Edits to a minibinder against nucleoside 2-deoxyribosyltransferase

The target is nucleoside 2-deoxyribosyltransferase from Streptosporangiales.

Target sequence: MKMGTTERKLFVCYALEGEPLEELQERLELISMGAQDAGFKTYAHIRDAQGWRLNGTPVKEVLEAAFAEIRNADAVLLDLTSSSGRSRRVGLNIEAGYAKALGKPILALWREPDRPNKTTDLADHERSYEHMDQIRRLTGELLSEINVPSVTTV

Starting binder sequence: NELKLISLEAKADGKEIDKSNIKAKVFDVSEYNDYVQLVLEVNGKQRIYGAGESPDLEILERTDKTITVKLTDEEEGKTYVYTFEFEKQ

Predicted starting complex, target first:
Amino acid sequence: MKMGTTERKLFVCYALEGEPLEELQERLELISMGAQDAGFKTYAHIRDAQGWRLNGTPVKEVLEAAFAEIRNADAVLLDLTSSSGRSRRVGLNIEAGYAKALGKPILALWREPDRPNKTTDLADHERSYEHMDQIRRLTGELLSEINVPSVTTV
Amino acid sequence: NELKLISLEAKADGKEIDKSNIKAKVFDVSEYNDYVQLVLEVNGKQRIYGAGESPDLEILERTDKTITVKLTDEEEGKTYVYTFEFEKQ
């Protein structure tokens, strides 16, 4: 029966500063595919609000938009991959703190061997990967560990 | 908010390097924050920085016509210095 099903929403936090854009795009695609396999639609600000372009939007507006999306999300995924291992992730950390305060399920994904900072310790579940082709499966596994009710009928 | 770039100088570990495959866009967002946004493309690979907020990119000097930044690549063990010259602002 095809009666009104609401897609569950996954907000994705990611490191942007100093990261290769092509690699970030590939990771976000794999995350989105894994989320779709588990019944989630992803939101990532650089993709969905900015179309992969910088536009000089004031930081306050970016954070307010992110906060609105987090409030509506069923879970938050922290993409903690960093090519340098030293990315500050200021925006990601603000978003993670907000999600935690709201009681959202927090999931973390990071690339071996570099398990990052205390932000990973905020996550309810985490997975690490060695190769990009693992990301789709691992995202699905992370989402399967949370008990998020699915809205099936209206 | 994109600054109009006239020229670019690039050094690696203090020595001038071939800049033929280096492209940059610089956006002045100092109205709201005390930094600039930099899109740097080297050999076709783009990266985005908020200079002044990134631990890997530091503003060394800023004048009416120029911005000089230091980029640390710890993986290579190299330090790059870029000097961007802009039209009068």

All structures and effects on binding described here come from computation, not from measurement.

The first candidate carries R47Y, in the binder's fourth strand. In the starting design, which serves as the initial reference, R47 hydrogen-bonds to the backbone of target G18 and lies against target G18 and P20. The edit is predicted to be strongly deleterious. No reliable bound arrangement emerges, so the cause can only be inferred: tyrosine probably cannot reproduce the way a flexible arginine follows this target loop and donates a hydrogen bond to it.

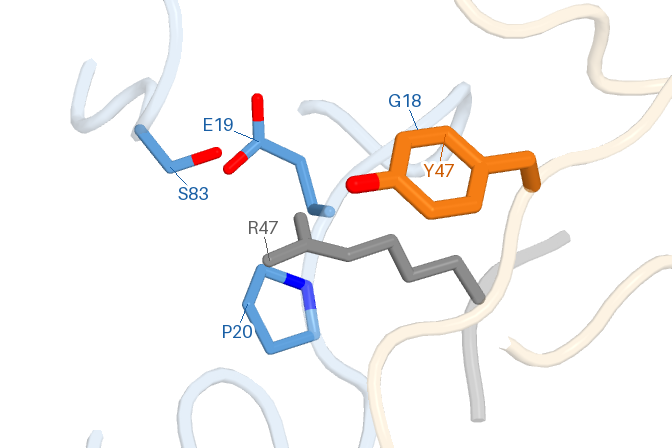
R47Y, overlaid on the reference pose, with the old side chain gray, the new one orange, and target G18, E19, P20 and S83 blue. These views use one predicted model apiece and draw its polar contacts as dashes; the discussion ignores those that don't recur across predictions.

R47F replaces the same arginine, and its contacts with target G18 and P20, with a wholly nonpolar ring. Predicted affinity falls steeply, and the binder's position is again uncertain. Because the ring fails with or without a hydroxyl, the likely problem is the loss of arginine or the shape of the ring itself.

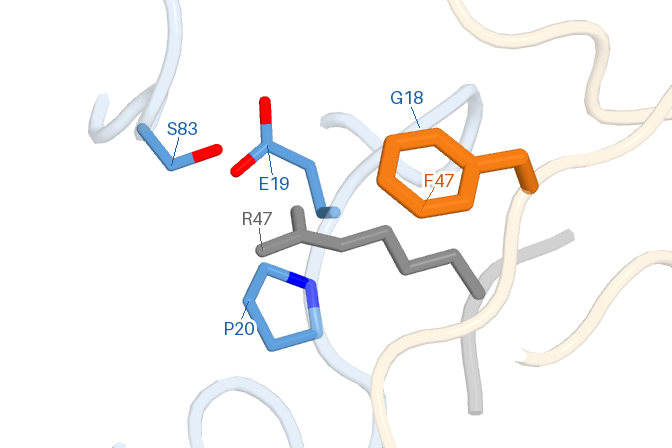
R47F, overlaid on the reference pose, with target G18, E19, P20 and S83.

V29I+E53K alters two binder loop residues. V29 rests on target G56, while the backbone of E53 hydrogen-bonds to target R88. The pair is predicted to be deleterious, and the modelled complex is too uncertain to assign contacts. The larger isoleucine might crowd the target, or lysine might be repelled by target R88, but the two effects cannot be separated.

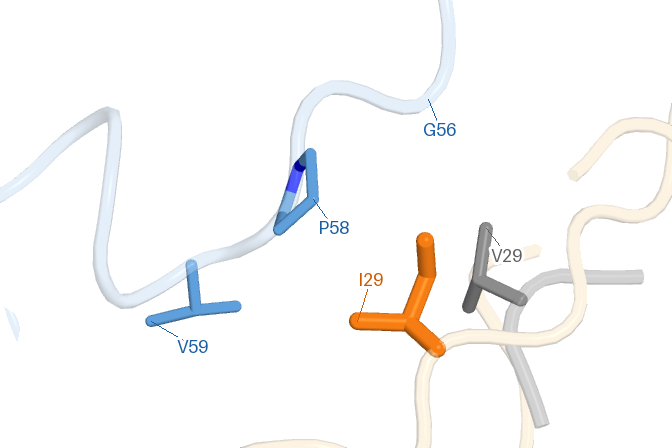
The V29I edit with target G56, P58 and V59.

In the binder's third strand, Q37V changes a glutamine that lies against target L54. Predicted affinity drops sharply, with no dependable placement of the binder. Although valine seems a natural partner for leucine, it is shorter than glutamine and has no amide, so reach or hydrogen-bonding ability may matter more here than hydrophobicity.

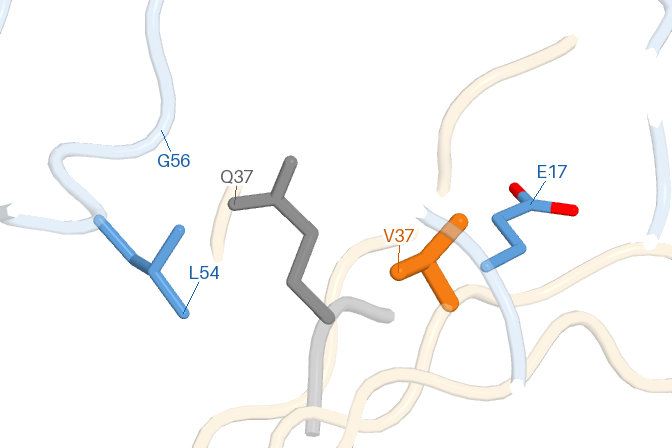
Q37V with target E17, L54 and G56.

The next candidate, P55V, replaces a binder loop proline that touches target R88. The edit is predicted to be neutral and is not kept. Valine meets the same arginine, which suggests that this contact does not depend on the proline ring.

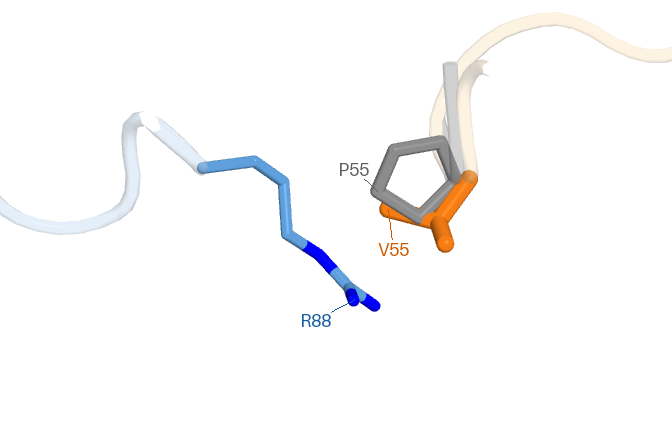
P55V and target R88, with the reference binder overlaid on the new pose.

Y32N+E53Q combines edits at binder Y32, a loop residue with no persistent target contact, and binder E53, whose backbone bonds to target R88. Predicted affinity is essentially unchanged, and the reference stands. N32 likewise finds no lasting partner, while Q53 lacks the backbone bond and only grazes target V90. Unless the edits offset each other, neither that bond nor the negative charge at position 53 appears essential.

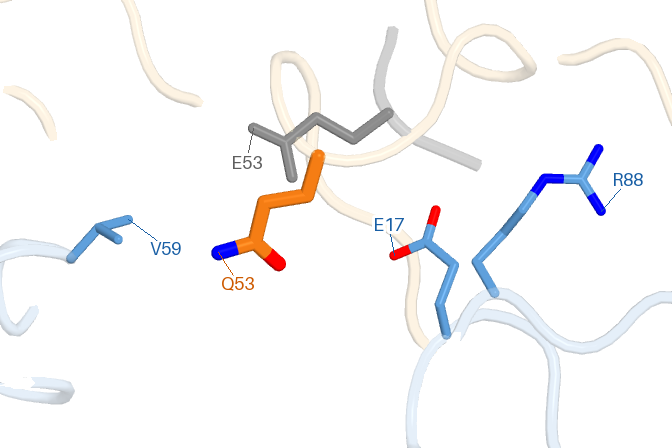
The E53Q edit with target E17, V59 and R88.

Back in the fourth strand, Y49L exchanges a tyrosine that lies on target G18 for a branched aliphatic residue. The predicted effect is strongly deleterious, and the binder cannot be placed with confidence. Glycine leaves its backbone exposed, and a flat ring plausibly covers such a surface better than leucine does.

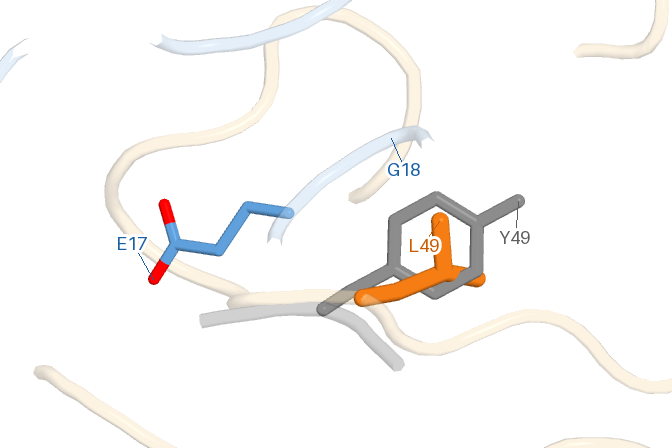
Y49L with target E17 and G18.

R47H puts a smaller, polar ring in place of the arginine that bonds to target G18 and touches target P20. Predicted affinity falls far below that of the reference, and no trustworthy complex results. Histidine can donate a hydrogen bond, but it is shorter than arginine and mostly uncharged. Taken with the tyrosine and phenylalanine edits, this points to a need for arginine's length, charge or bonding geometry.

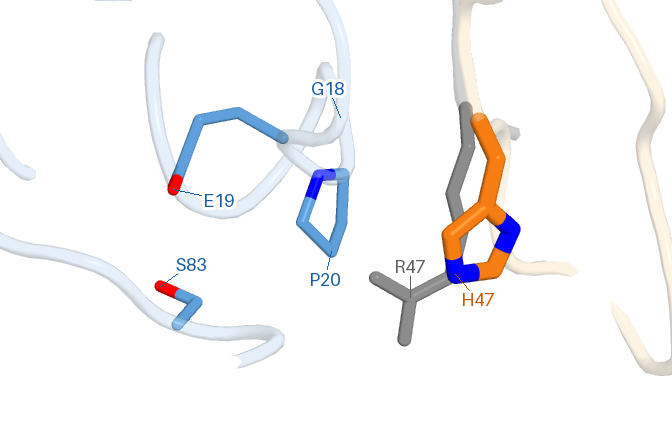
R47H with target G18, E19, P20 and S83.

P55E introduces a negative charge where the binder's proline meets target R88. The change is predicted to be neutral, so proline stays. Glutamate lies against the arginine without forming a salt bridge in the model. Opposite charges near one another need not bring a gain, perhaps because water already solvates both well.

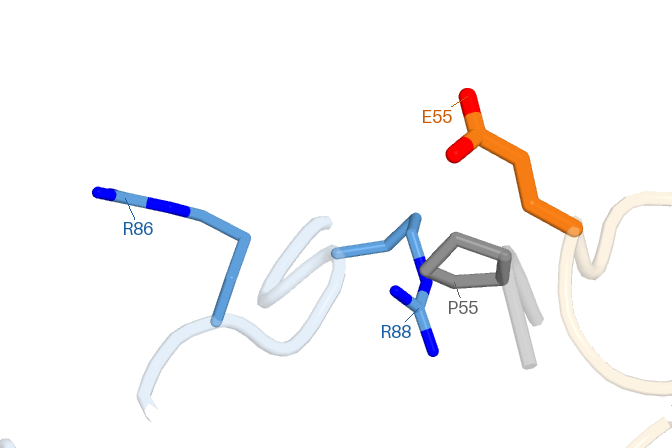
P55E with target R86 and R88.

E53W places a large aromatic residue at the binder loop position whose backbone bonds to target R88. Predicted affinity rises, and this candidate becomes the reference. W53 trades that bond for packing against V90 in a target helix, and binder Y49 gains contact with target E17. The broad indole probably buries a nonpolar surface that glutamine could only brush.

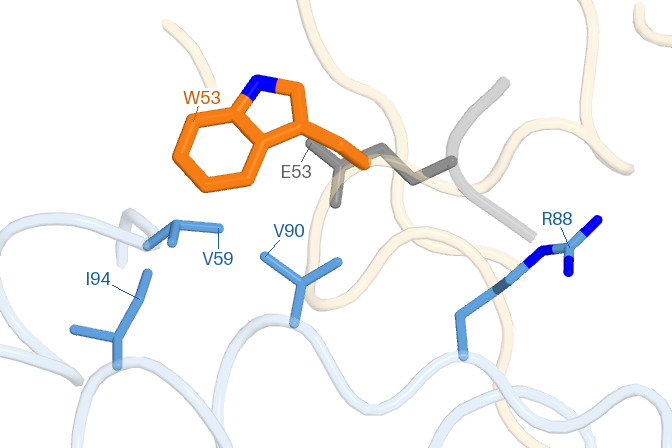
E53W with target V59, R88, V90 and I94.

On this new background, I48L changes a fourth-strand residue that touches target L16, L21 and L54 and pairs its backbone with that of target G18. The edit is predicted to be neutral and is not carried forward. Leucine preserves all of these interactions, so moving a branch without adding volume seems to matter little to this hydrophobic patch.

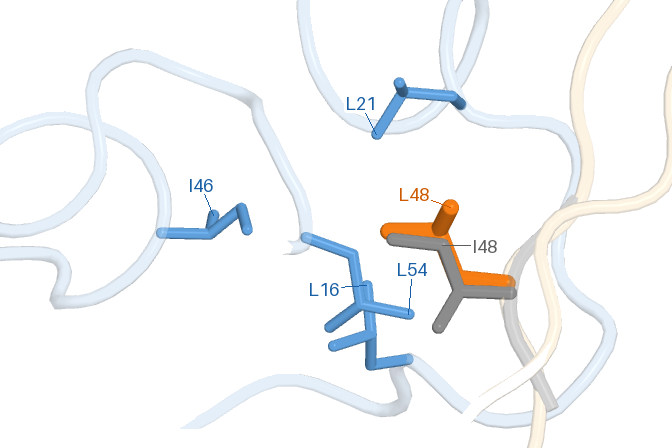
I48L with target L16, L21, I46 and L54.

Y49R substitutes arginine for the binder tyrosine that now covers target E17 and G18. A large fall in predicted affinity follows, with no well-defined binding mode. Arginine could in principle pair with the target glutamate, but this result and that of Y49L suggest that the ring's fit against the loop is worth more.

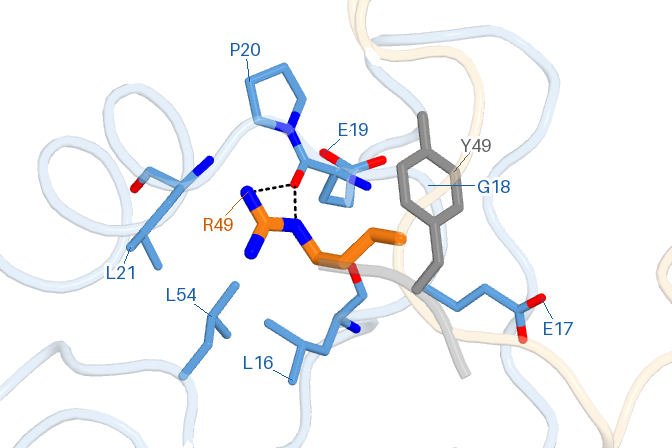
Y49R with target L16, E17, G18, E19, P20, L21 and L54.

A51V+P55T edits the binder loop on both sides of W53. In the reference, the backbone of A51 hydrogen-bonds to target E17, and P55 touches target R88. The pair is predicted to be beneficial, and both edits enter the reference. V51 keeps the backbone bond and adds packing against target L16 and E17, whereas T55 has no consistent partner. Elsewhere, the backbone of binder G52 bonds to target E17 and binder D73 forms a salt bridge with target R88, while packing is lost between binder Y35 and target V59 and between binder I48 and target L16. Valine's added nonpolar surface is a plausible cause of the gain, but removing proline may also let the loop settle differently, and neither edit is tested alone.

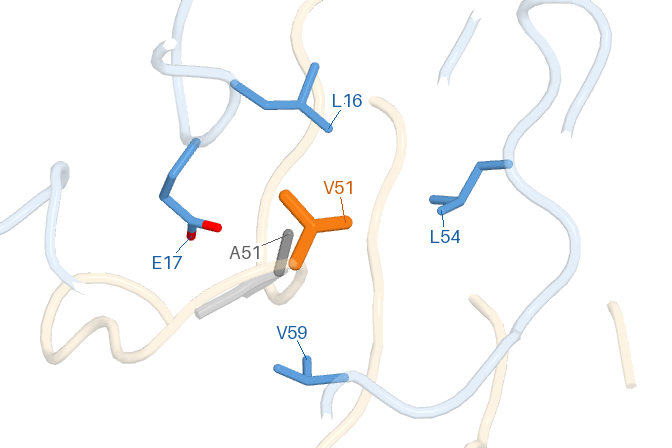
The A51V edit with target L16, E17, L54 and V59.

Y49R is then applied to the updated reference, in which binder Y49 still lies over target E17 and G18. Once more it is predicted to be strongly deleterious, leaving the binder without a reliable position. The edits in the neighboring loop apparently do not relieve the need for the tyrosine.

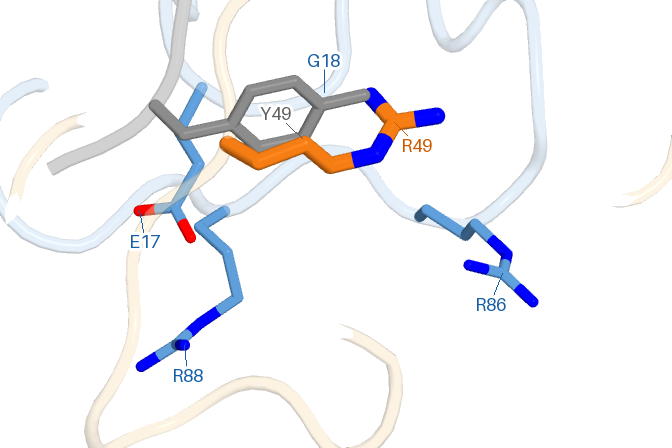
Y49R with target E17, G18, R86 and R88.

I48F enlarges the binder isoleucine, which at this stage touches target L21 and L54 and retains its backbone pairing with target G18. Predicted affinity rises, and the edit is kept in a new reference. F48 maintains those interactions, recovers target L16 and extends to target I46, W52 and R53. Binder V51 also gains contact with target L54. Since leucine made no difference on an earlier background, the likely explanation is that the larger ring fills space that neither aliphatic side chain reaches.

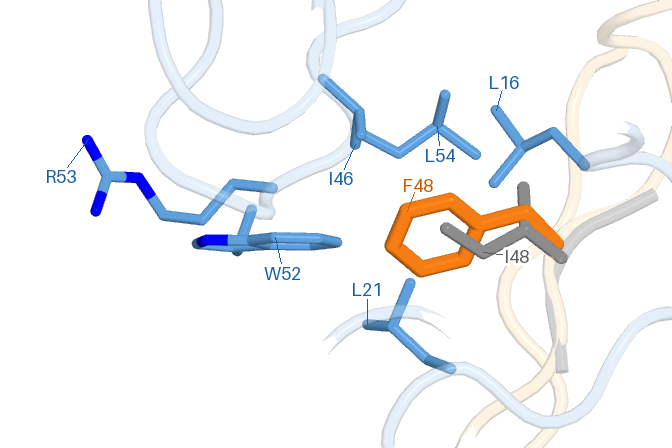
I48F with target L16, L21, I46, W52, R53 and L54.

V51A+W53E returns two binder residues to their starting identities while retaining F48 and T55. In the reference, V51 touches target L16, E17 and L54 and bonds to E17 through its backbone, and W53 lies against target V59, V90 and I94. The double edit is predicted to be strongly deleterious and is discarded. Neither A51 nor E53 holds a stable contact. The hydrogen bond from binder Y35 to the backbone of target V59 also disappears, as does the salt bridge from binder D73 to target R88. The two nonpolar side chains probably anchor the loop and support the surrounding polar contacts, although their separate shares are unresolved.

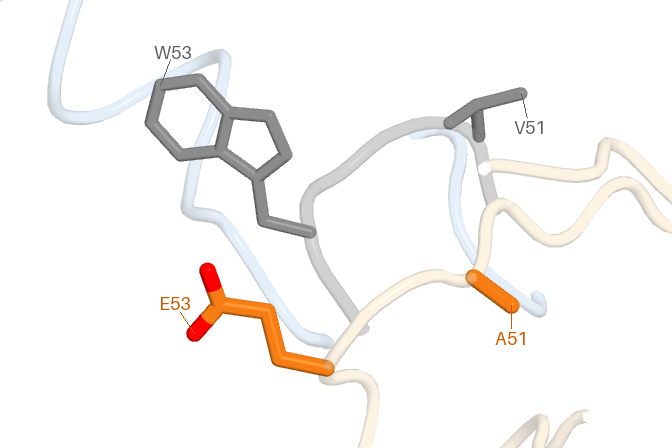
V51A+W53E, with the reference binder overlaid on the new pose.

The best design overall is the candidate that introduces F48. It differs from the start by I48F+A51V+E53W+P55T, its predicted affinity is far higher, and its interface is modelled with confidence.

Final binder sequence: NELKLISLEAKADGKEIDKSNIKAKVFDVSEYNDYVQLVLEVNGKQRFYGVGWSTDLEILERTDKTITVKLTDEEEGKTYVYTFEFEKQ

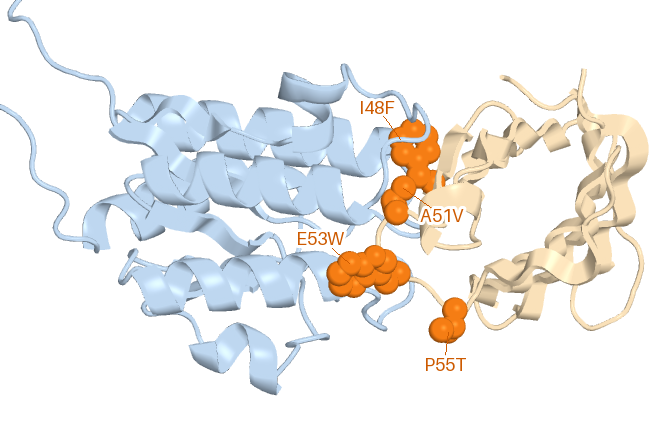
The whole final complex, with the target pale blue, the binder pale orange and the side chains that differ from the start as orange spheres.

Against this target, the predictions favor a binder strand laid along target E17 to L21, with the backbones of binder Q46 and F48 bonded to those of target L21 and G18. On that strand they favor arginine at 47 to reach the target backbone, phenylalanine at 48 to fill the hydrophobic patch around target L16, L21, I46 and L54, and tyrosine at 49 to cover target E17 and G18. The following binder loop does best with nonpolar side chains, valine at 51 beside target L16 and L54 and tryptophan at 53 on target V59, V90 and I94, while its backbone bonds to target E17. Around this core, binder Q37 hydrogen-bonds to the backbone of target G56 and T57, and binder D56 and D73, neither tested by an edit, offer negative charge to the patch formed by target R86 and R88. Binder position 55 appears tolerant. The predictions disfavor rings at binder position 47, leucine or arginine at 49, valine at 37, the V29I+E53K pair, and giving up the nonpolar side chains at 51 and 53 together.